# Reading a helical binder against PurS

A proline near the start of a target helix makes a hard, greasy landmark, with an acidic residue just before it and another just after. The target is PurS, a subunit of phosphoribosylformylglycinamidine synthase, here from Nitrososphaerota. The binder is a 75-residue minibinder. Every structure and every shift in binding described here comes from computation; nothing was measured.

Target sequence: MGRYLVVVTIENKEQVGDPEGETIKKDLIFRSGYSNVESVRSAKCYNIIINTETENEAEKEVTRLCDELRIYNPIVSNCSIGPITKLSK

Starting binder: SPEERDARLVARTRRQAEAVAESGLSDEEKLRRLEALLDGLRAAGMYSPEGIQVRIFIARNMNEALVRIVAARAQ

Computed backbone of the complex, before any changes:
Amino acid sequence: MGRYLVVVTIENKEQVGDPEGETIKKDLIFRSGYSNVESVRSAKCYNIIINTETENEAEKEVTRLCDELRIYNPIVSNCSIGPITKLSK
Amino acid sequence: SPEERDARLVARTRRQAEAVAESGLSDEEKLRRLEALLDGLRAAGMYSPEGIQVRIFIARNMNEALVRIVAARAQ
């Protein structure tokens, strides 16, 4: 049995738009002189700690709970799983 | 003073954005009104820390409206 930190990242699909990311880019970053930034996307991050036998099981369980519990809407958002880190007990 | 006038504009804009977000308006109308408020702060040059935070607040509410519009159209 291992203890795993699984990072879940949820962001709007590209075609939906991201006014928060655009505002950060235009009104903070560019205005402050960082003109070499190509893109900024906002996202929600869930840091999930789960106990499973293997890292693969942790990934599968978190993927399943994300989809089944509707913590994101796949019509409008992308959900990324990772990185996964084994924690000490 | 100019600083006080600017602070009042930023505070009023935040209240207006909150009212739009909490309103019974359609999400399309919410988006339109929120975008206009954001544009108004840009045109007025409100880049104080408070002005930036209000812009971010408006943009977050625009994200929420966009998500609902796209989700509804997919139904």

The proline is target P19, flanked by D18 and E20. From there the target helix runs on through T23, I24, D27, L28 and R31, while V16, I75 and V76 form a greasy patch nearby. The binder covers this surface mostly with its helix 3. Binder R42 on helix 2 and Y47 in a loop reach the D27 end.

Each candidate below changes the working design, which is replaced only when a candidate is predicted to bind better.

## Around P19 and D18

Q: Summarise the binding consequence of combining R15→A, R55→K, N63→S and L66→R.

A: Reduced binding is predicted, so the working design stays as it was. Binder R15 touches nothing on the target before or after. K55 keeps the salt bridge to target D27 that R55 makes, and R66 still rests on P19. The clearest change is at 63. N63 hydrogen-bonds to D18 and, through its side chain, to the backbone of E20, whereas S63 makes only slight contact there. Serine's shorter side chain may be part of the reason, but four edits came together.

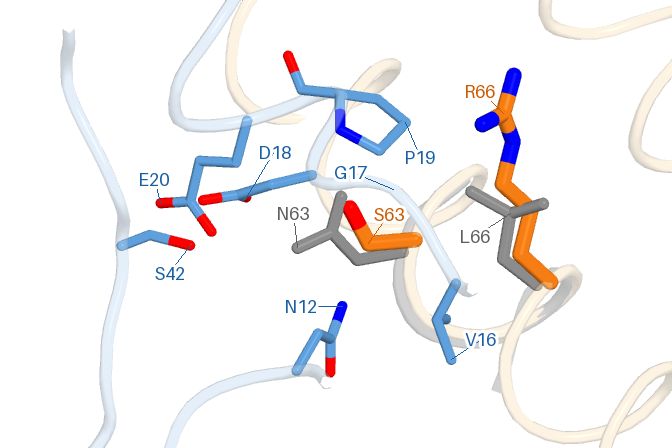
N63→S and L66→R near target D18, P19 and E20, with the old side chains gray, the new ones orange and the target's residues blue. Each close-up shows one of several predicted models, with close polar atoms joined by dashes; the description keeps to bonds found in a majority of the models.

## The far end of helix 3

Q: Is it true that A71→L, near the end of helix 3, would leave binding to the target unaffected?

A: No, binding is predicted to rise, and L71 joins the working design. A71 has only faint contact with target N73 and V76. L71 lies against I75 and V76 instead. The likely reason is that a larger greasy side chain covers more of a greasy patch.

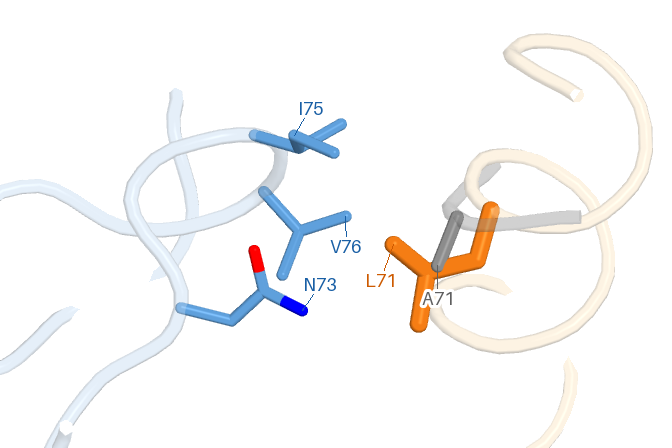
A71→L beside target N73, I75 and V76.

Q: Could you describe how D6→N, R55→M, A65→V and V67→A together fare against the working design?

A: They are predicted to fare better, and all four are carried forward. Binder positions 6 and 65 have no steady target contact in either version. M55 still lies against target D27 but gives up the salt bridge, and A67 still meets V76 with a smaller side chain. Elsewhere, Y47 gains a hydrogen bond to D27 and the backbone of N63 gains one to N12, while L71 lets go of V76. The contacts don't show which edit deserves the credit.

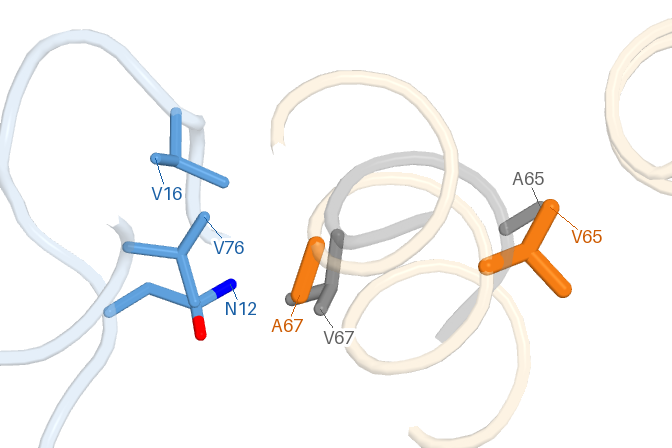
V67→A and A65→V near target N12, V16 and V76.

## Along helix 3, from D27 to V76

Q: Is binding better after R42→Q, M55→H, A59→N and V70→M, or not?

A: Not; it is predicted to be much worse, and the working design stands. Before the edits, binder R42 forms a salt bridge with target D27, though K26 sits close with a like charge. M55 lies on D27, A59 on P19, E20 and T23, and V70 on V16 and V76. The model offers no trustworthy placement for the edited binder, so its new contacts can't be read and no single edit can be blamed.

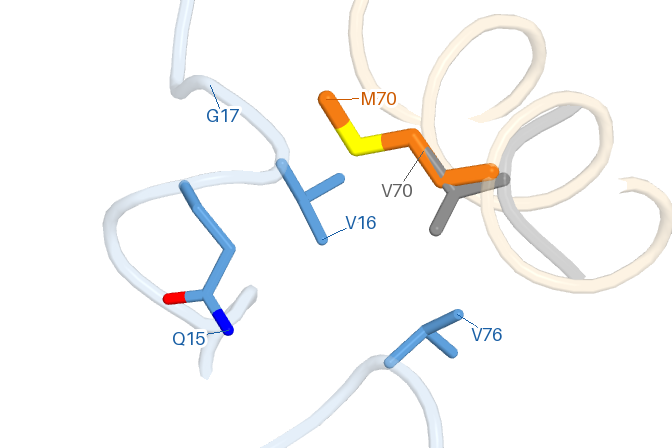
V70→M laid onto the earlier design's pose, near target V16 and V76.

Q: Would a candidate with Y47→N, A59→K, R60→K and N63→D outcompete the working design?

A: No, it would plausibly lose, and by a wide margin in the prediction; nothing is carried forward. In the working design, binder Y47 hydrogen-bonds to target D27, R60 pairs with E20, and the N63 side chain bonds to D18, S42 and the backbone of E20. The edited complex has no dependable modelled position. One plausible problem is D63, an acid placed where the target already has acidic D18, but the mixture can't confirm it.

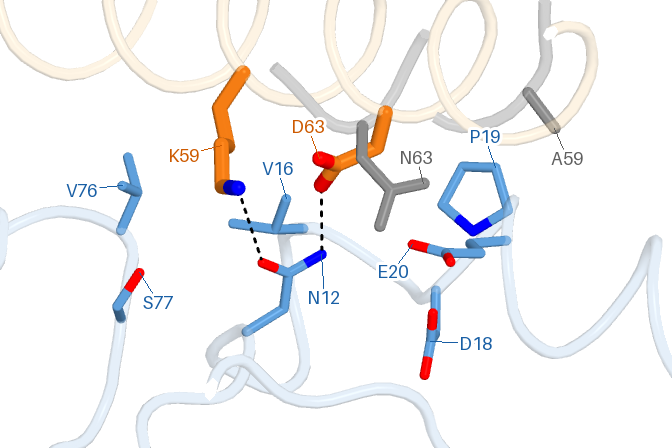
N63→D and A59→K near target D18, P19 and E20.

Q: Does the binder bind the target better with I56→M, R60→F, N63→F and A67→Q?

A: No, the prediction is far worse, and the working design is kept. The edits replace binder I56 on target I24, R60 paired with E20, N63 among its hydrogen bonds, and A67 against V76. Again the new pose is too uncertain to interpret. Phenylalanine can't replace the side-chain hydrogen bonds of N63 or the charge of R60, which may contribute, but the shares can't be separated.

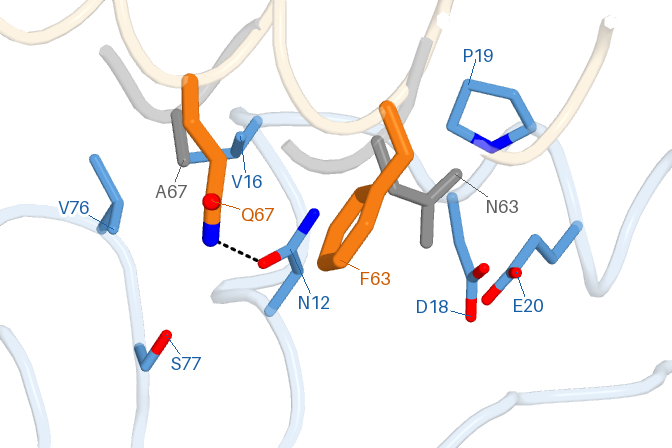
N63→F and A67→Q near target D18, P19 and V76.

Q: Summarise the binding consequence of N63→S, made alone.

A: Strongly reduced binding is predicted, so N63 stays. S63 keeps its side-chain hydrogen bond to the backbone of target E20. It loses those to D18 and S42, the packing on D18, and the backbone hydrogen bond to N12. Serine is polar too, but it is shorter, and it probably can't serve as many partners at once.

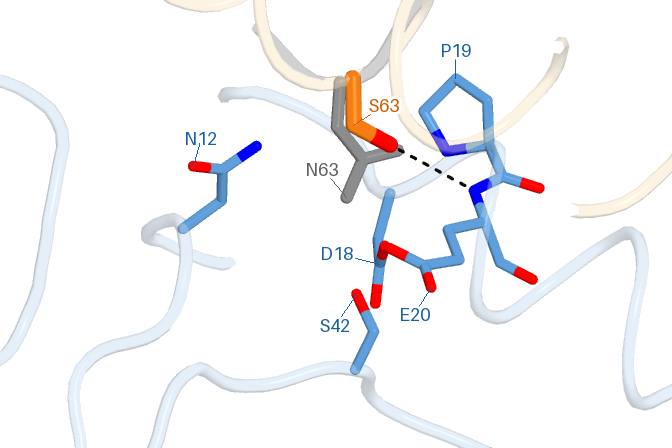
N63→S among target N12, D18, P19, E20 and S42.

Q: Is it true that A59→G, N63→S, L66→R and I69→L would leave binding unaffected?

A: No, binding is predicted to drop sharply, and the working design is unchanged. S63 holds on to D18 and the backbone of E20 here, but not to S42. R66 exchanges L66's contact with target G17 for contact with V16, including a hydrogen bond to its backbone, and stays on P19. G59 has only a backbone-to-backbone hydrogen bond with E20, and position 69 touches nothing steadily. Since N63→S alone is already predicted to be costly, it may account for much of the drop.

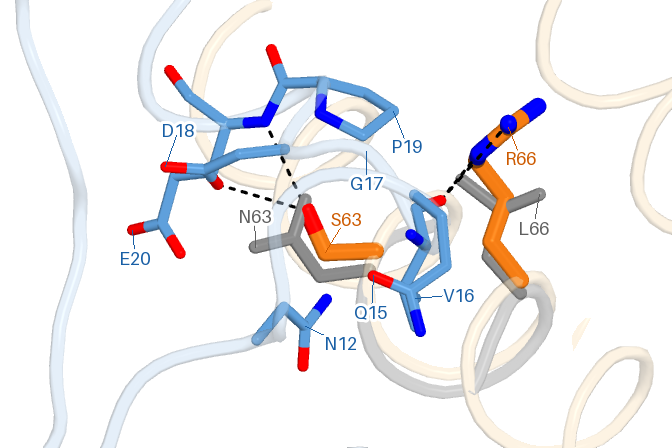
N63→S and L66→R near target V16, G17, D18 and P19.

## The greasy contacts

Q: Could you describe how A74→S fares against the working design?

A: It is predicted to fare about equally, and A74 is retained. This residue sits at the tail of helix 3, where both alanine and serine only brush target I75. A small polar group at such a loose contact probably has little to gain or lose.

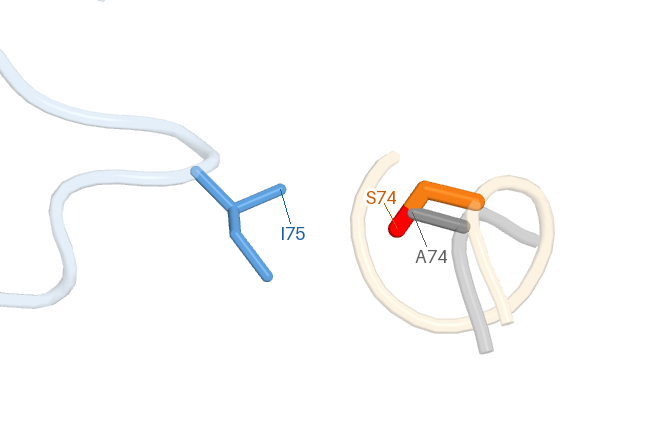
A74→S beside target I75.

Q: Is binding better after L66→F, or not?

A: Not; it is predicted to be worse, and L66 remains. L66 rests on target G17 and P19. F66 keeps P19 but moves from G17 to V16, and the backbone of N63 loses its hydrogen bond to N12. Both side chains are greasy, so the larger aromatic ring probably fits this spot less well.

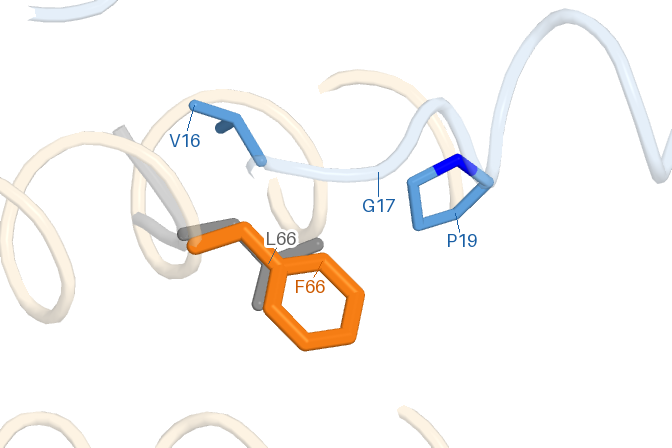
L66→F beside target V16, G17 and P19.

Q: Would a candidate with I56→D outcompete the working design?

A: No, it would plausibly lose badly by this prediction, and I56 is kept. I56 sits mid-helix against target I24, greasy on greasy. D56 gives up that contact and lies against E20, which carries the same negative charge. Nearby, binder I52 also loses its hold on L28. The likely reason is an acid replacing a greasy contact and meeting another acid.

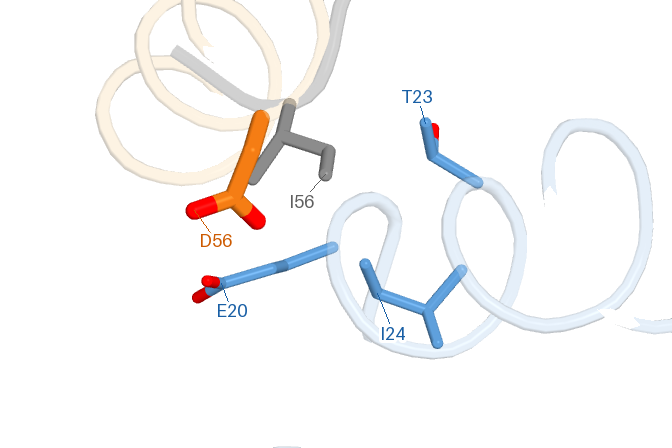
I56→D beside target E20, T23 and I24.

Q: Does the binder bind the target better with V70→M alone?

A: No, about the same is predicted, so V70 stays. V70 touches both target V16 and V76, while M70 keeps only V16. Both side chains are greasy, which may be enough here. The same edit appeared earlier in a mixture with a much poorer prediction, so the trouble there probably lay mostly elsewhere.

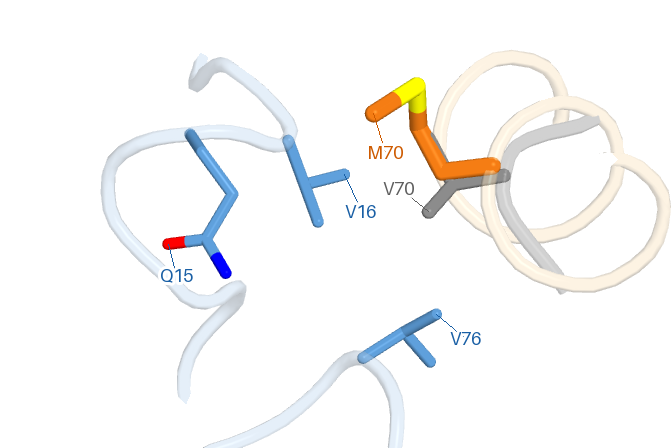
V70→M near target V16 and V76.

## Between the D27 end and the V16 patch

Q: Summarise the binding consequence of R42→Q, M55→A, A59→T and R60→K together.

A: Greatly reduced binding is predicted, and none of the four is adopted. Binder Q42 replaces a salt bridge to target D27 with a hydrogen bond. A55 loses D27 and only grazes T23. K60 still lies on E20 but no longer forms the salt bridge, while T59 touches the same three residues as A59. Weaker charge pairing may be part of the cause, though the edits can't be untangled.

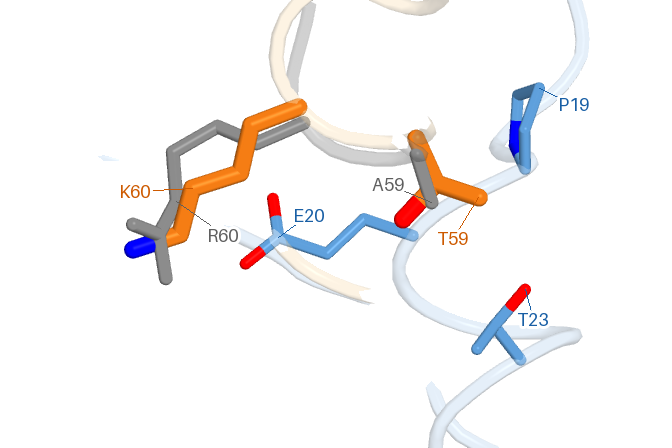
A59→T and R60→K near target P19, E20 and T23.

Q: Is it true that Y47→N, M55→K, A59→G and L71→A would leave binding unaffected?

A: Yes, essentially unaffected in the prediction, and the working design is retained. Binder N47 loses target D27 but keeps R31. K55 adds a salt bridge to D27, which may offset some losses. G59 and A71 make only light contact where A59 and L71 pack. The N63 backbone also loses its hydrogen bond to N12, so that bond alone seems unlikely to decide binding. In this mixture L71 looks less essential than its earlier gain suggests.

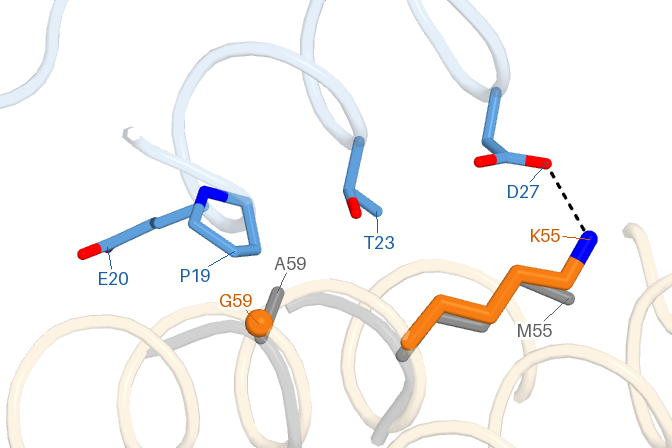
A59→G and M55→K near target P19, E20, T23 and D27.

Q: Could you describe how I56→L, R60→N, A67→N and V70→K fare together?

A: They are predicted to fare far worse, and the working design holds. The edits alter binder contacts with target I24, E20, V16 and V76, but the resulting complex can't be placed with any confidence. Charged K70 and polar N67 would be poor company for the greasy V16 and V76, a possible reason that the mixture can't isolate.

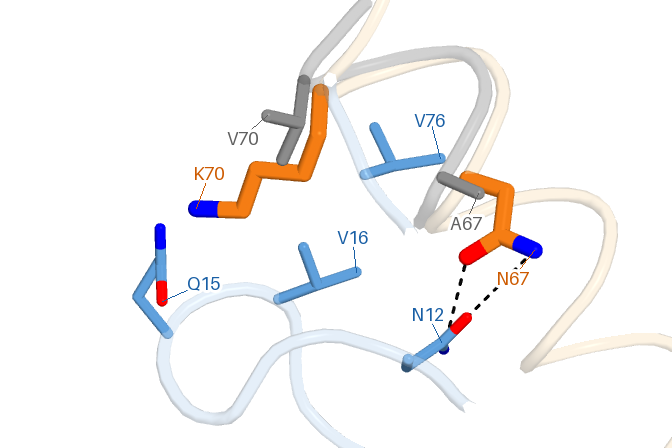
A67→N and V70→K near target V16 and V76.

Q: Is binding better after R42→Q, M62→T, V70→M and L71→Y, or not?

A: Not; it is predicted to be worse, and all four are set aside. Q42 again has a hydrogen bond to target D27 in place of the salt bridge. T62 stays on P19, M70 keeps V16 but not V76, and Y71 meets the same N73 and I75 as L71. Because V70→M alone is predicted to be neutral, the cost probably lies in the other edits or their combination.

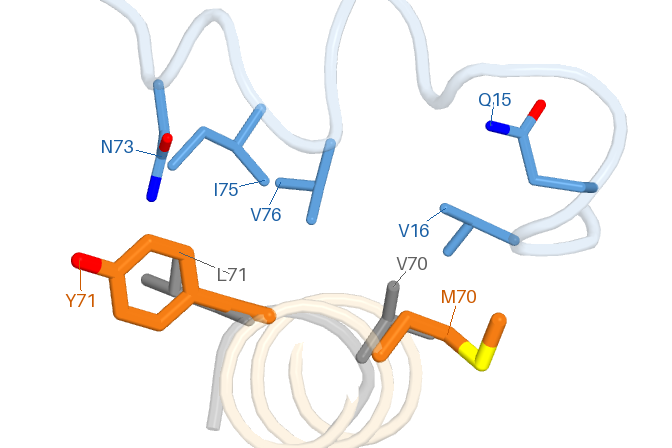
L71→Y and V70→M near target V16, N73, I75 and V76.

## Where helix 3 passes D18, P19 and E20

Q: Would a candidate with N63→Y outcompete the working design?

A: No, it would plausibly lose by a large margin, as predicted, and N63 stays. Y63 lies against target N12, D18 and P19 and hydrogen-bonds to the backbone of N12. It gives up N63's side-chain hydrogen bonds to D18, S42 and the backbone of E20, and A67 loses V76. The bulky aromatic ring gains surface but probably can't replace the compact amide.

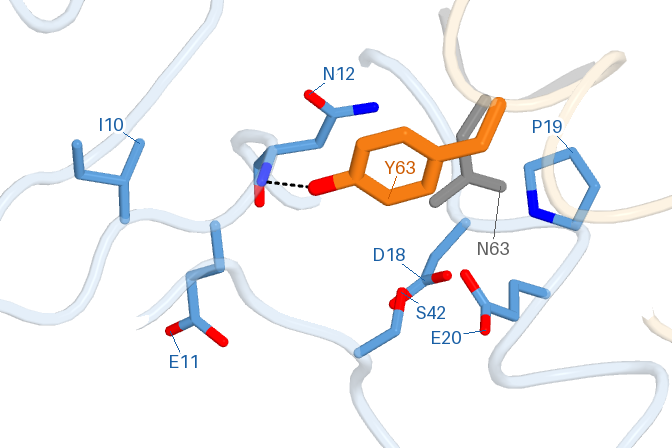
N63→Y among target N12, D18, P19, E20 and S42.

Q: Does the binder bind the target better with A59→V?

A: No, much worse is the prediction, and A59 is kept. V59 touches the same target P19, E20 and T23, so its own contacts don't explain the drop. Around it, M55 loses D27 and the N63 backbone loses N12. Valine's extra bulk may disturb how the helix sits.

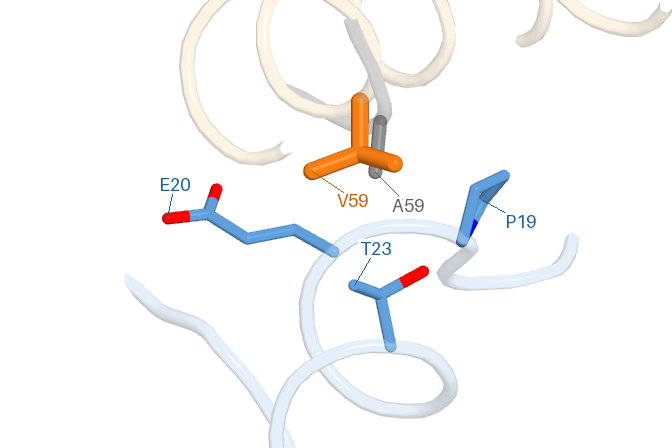
A59→V beside target P19, E20 and T23.

The overall best is therefore the starting binder with A71→L, then D6→N, R55→M, A65→V and V67→A. It is predicted to bind far better than the start.

Final binder: SPEERNARLVARTRRQAEAVAESGLSDEEKLRRLEALLDGLRAAGMYSPEGIQVMIFIARNMNEVLARIVLARAQ

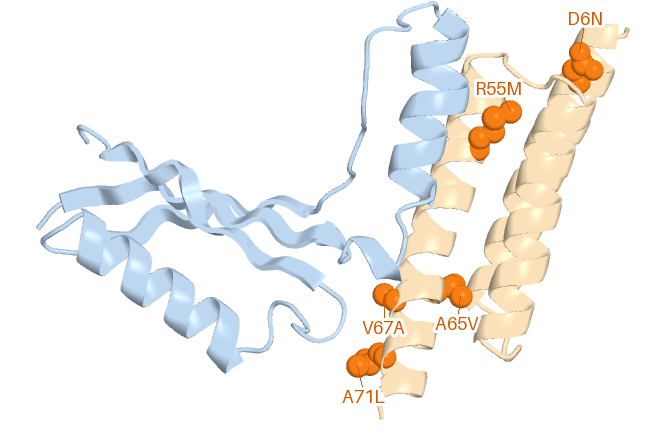
The whole final complex, with the target pale blue, the binder pale orange and the side chains that differ from the start shown as orange spheres.

## What this target wants from a binder

The predictions favor a helix laid along target P19, with each side chain matched to its neighbor. Position 63 is the most sensitive: asparagine, small, neutral and able to bond with D18, S42 and the backbone of E20, is preferred to every replacement tried. Serine and tyrosine each look costly alone, while aspartate and phenylalanine were seen only in mixtures.

Position 59 wants a small residue. Alanine is favored, valine looks costly, and glycine was tolerated in one mixture but not in another. Position 56 wants a greasy side chain against I24, and an acid beside E20 is best avoided. Position 66 favors leucine on G17 and P19 over phenylalanine; arginine there appeared only in losing mixtures.

Toward V16, I75 and V76, greasy side chains suit best. Valine and methionine look interchangeable at 70, and leucine helped at 71, though a later mixture did without it. Position 74 seems indifferent between alanine and serine.

Basic residues at 42 and 60 match the acidic D27 and E20. Every mixture that changed either one was predicted to be worse, but neither was tested alone, so keeping them is sensible rather than proven. Position 55 is more forgiving: methionine came in with a winning set, and lysine was tolerated in a neutral one.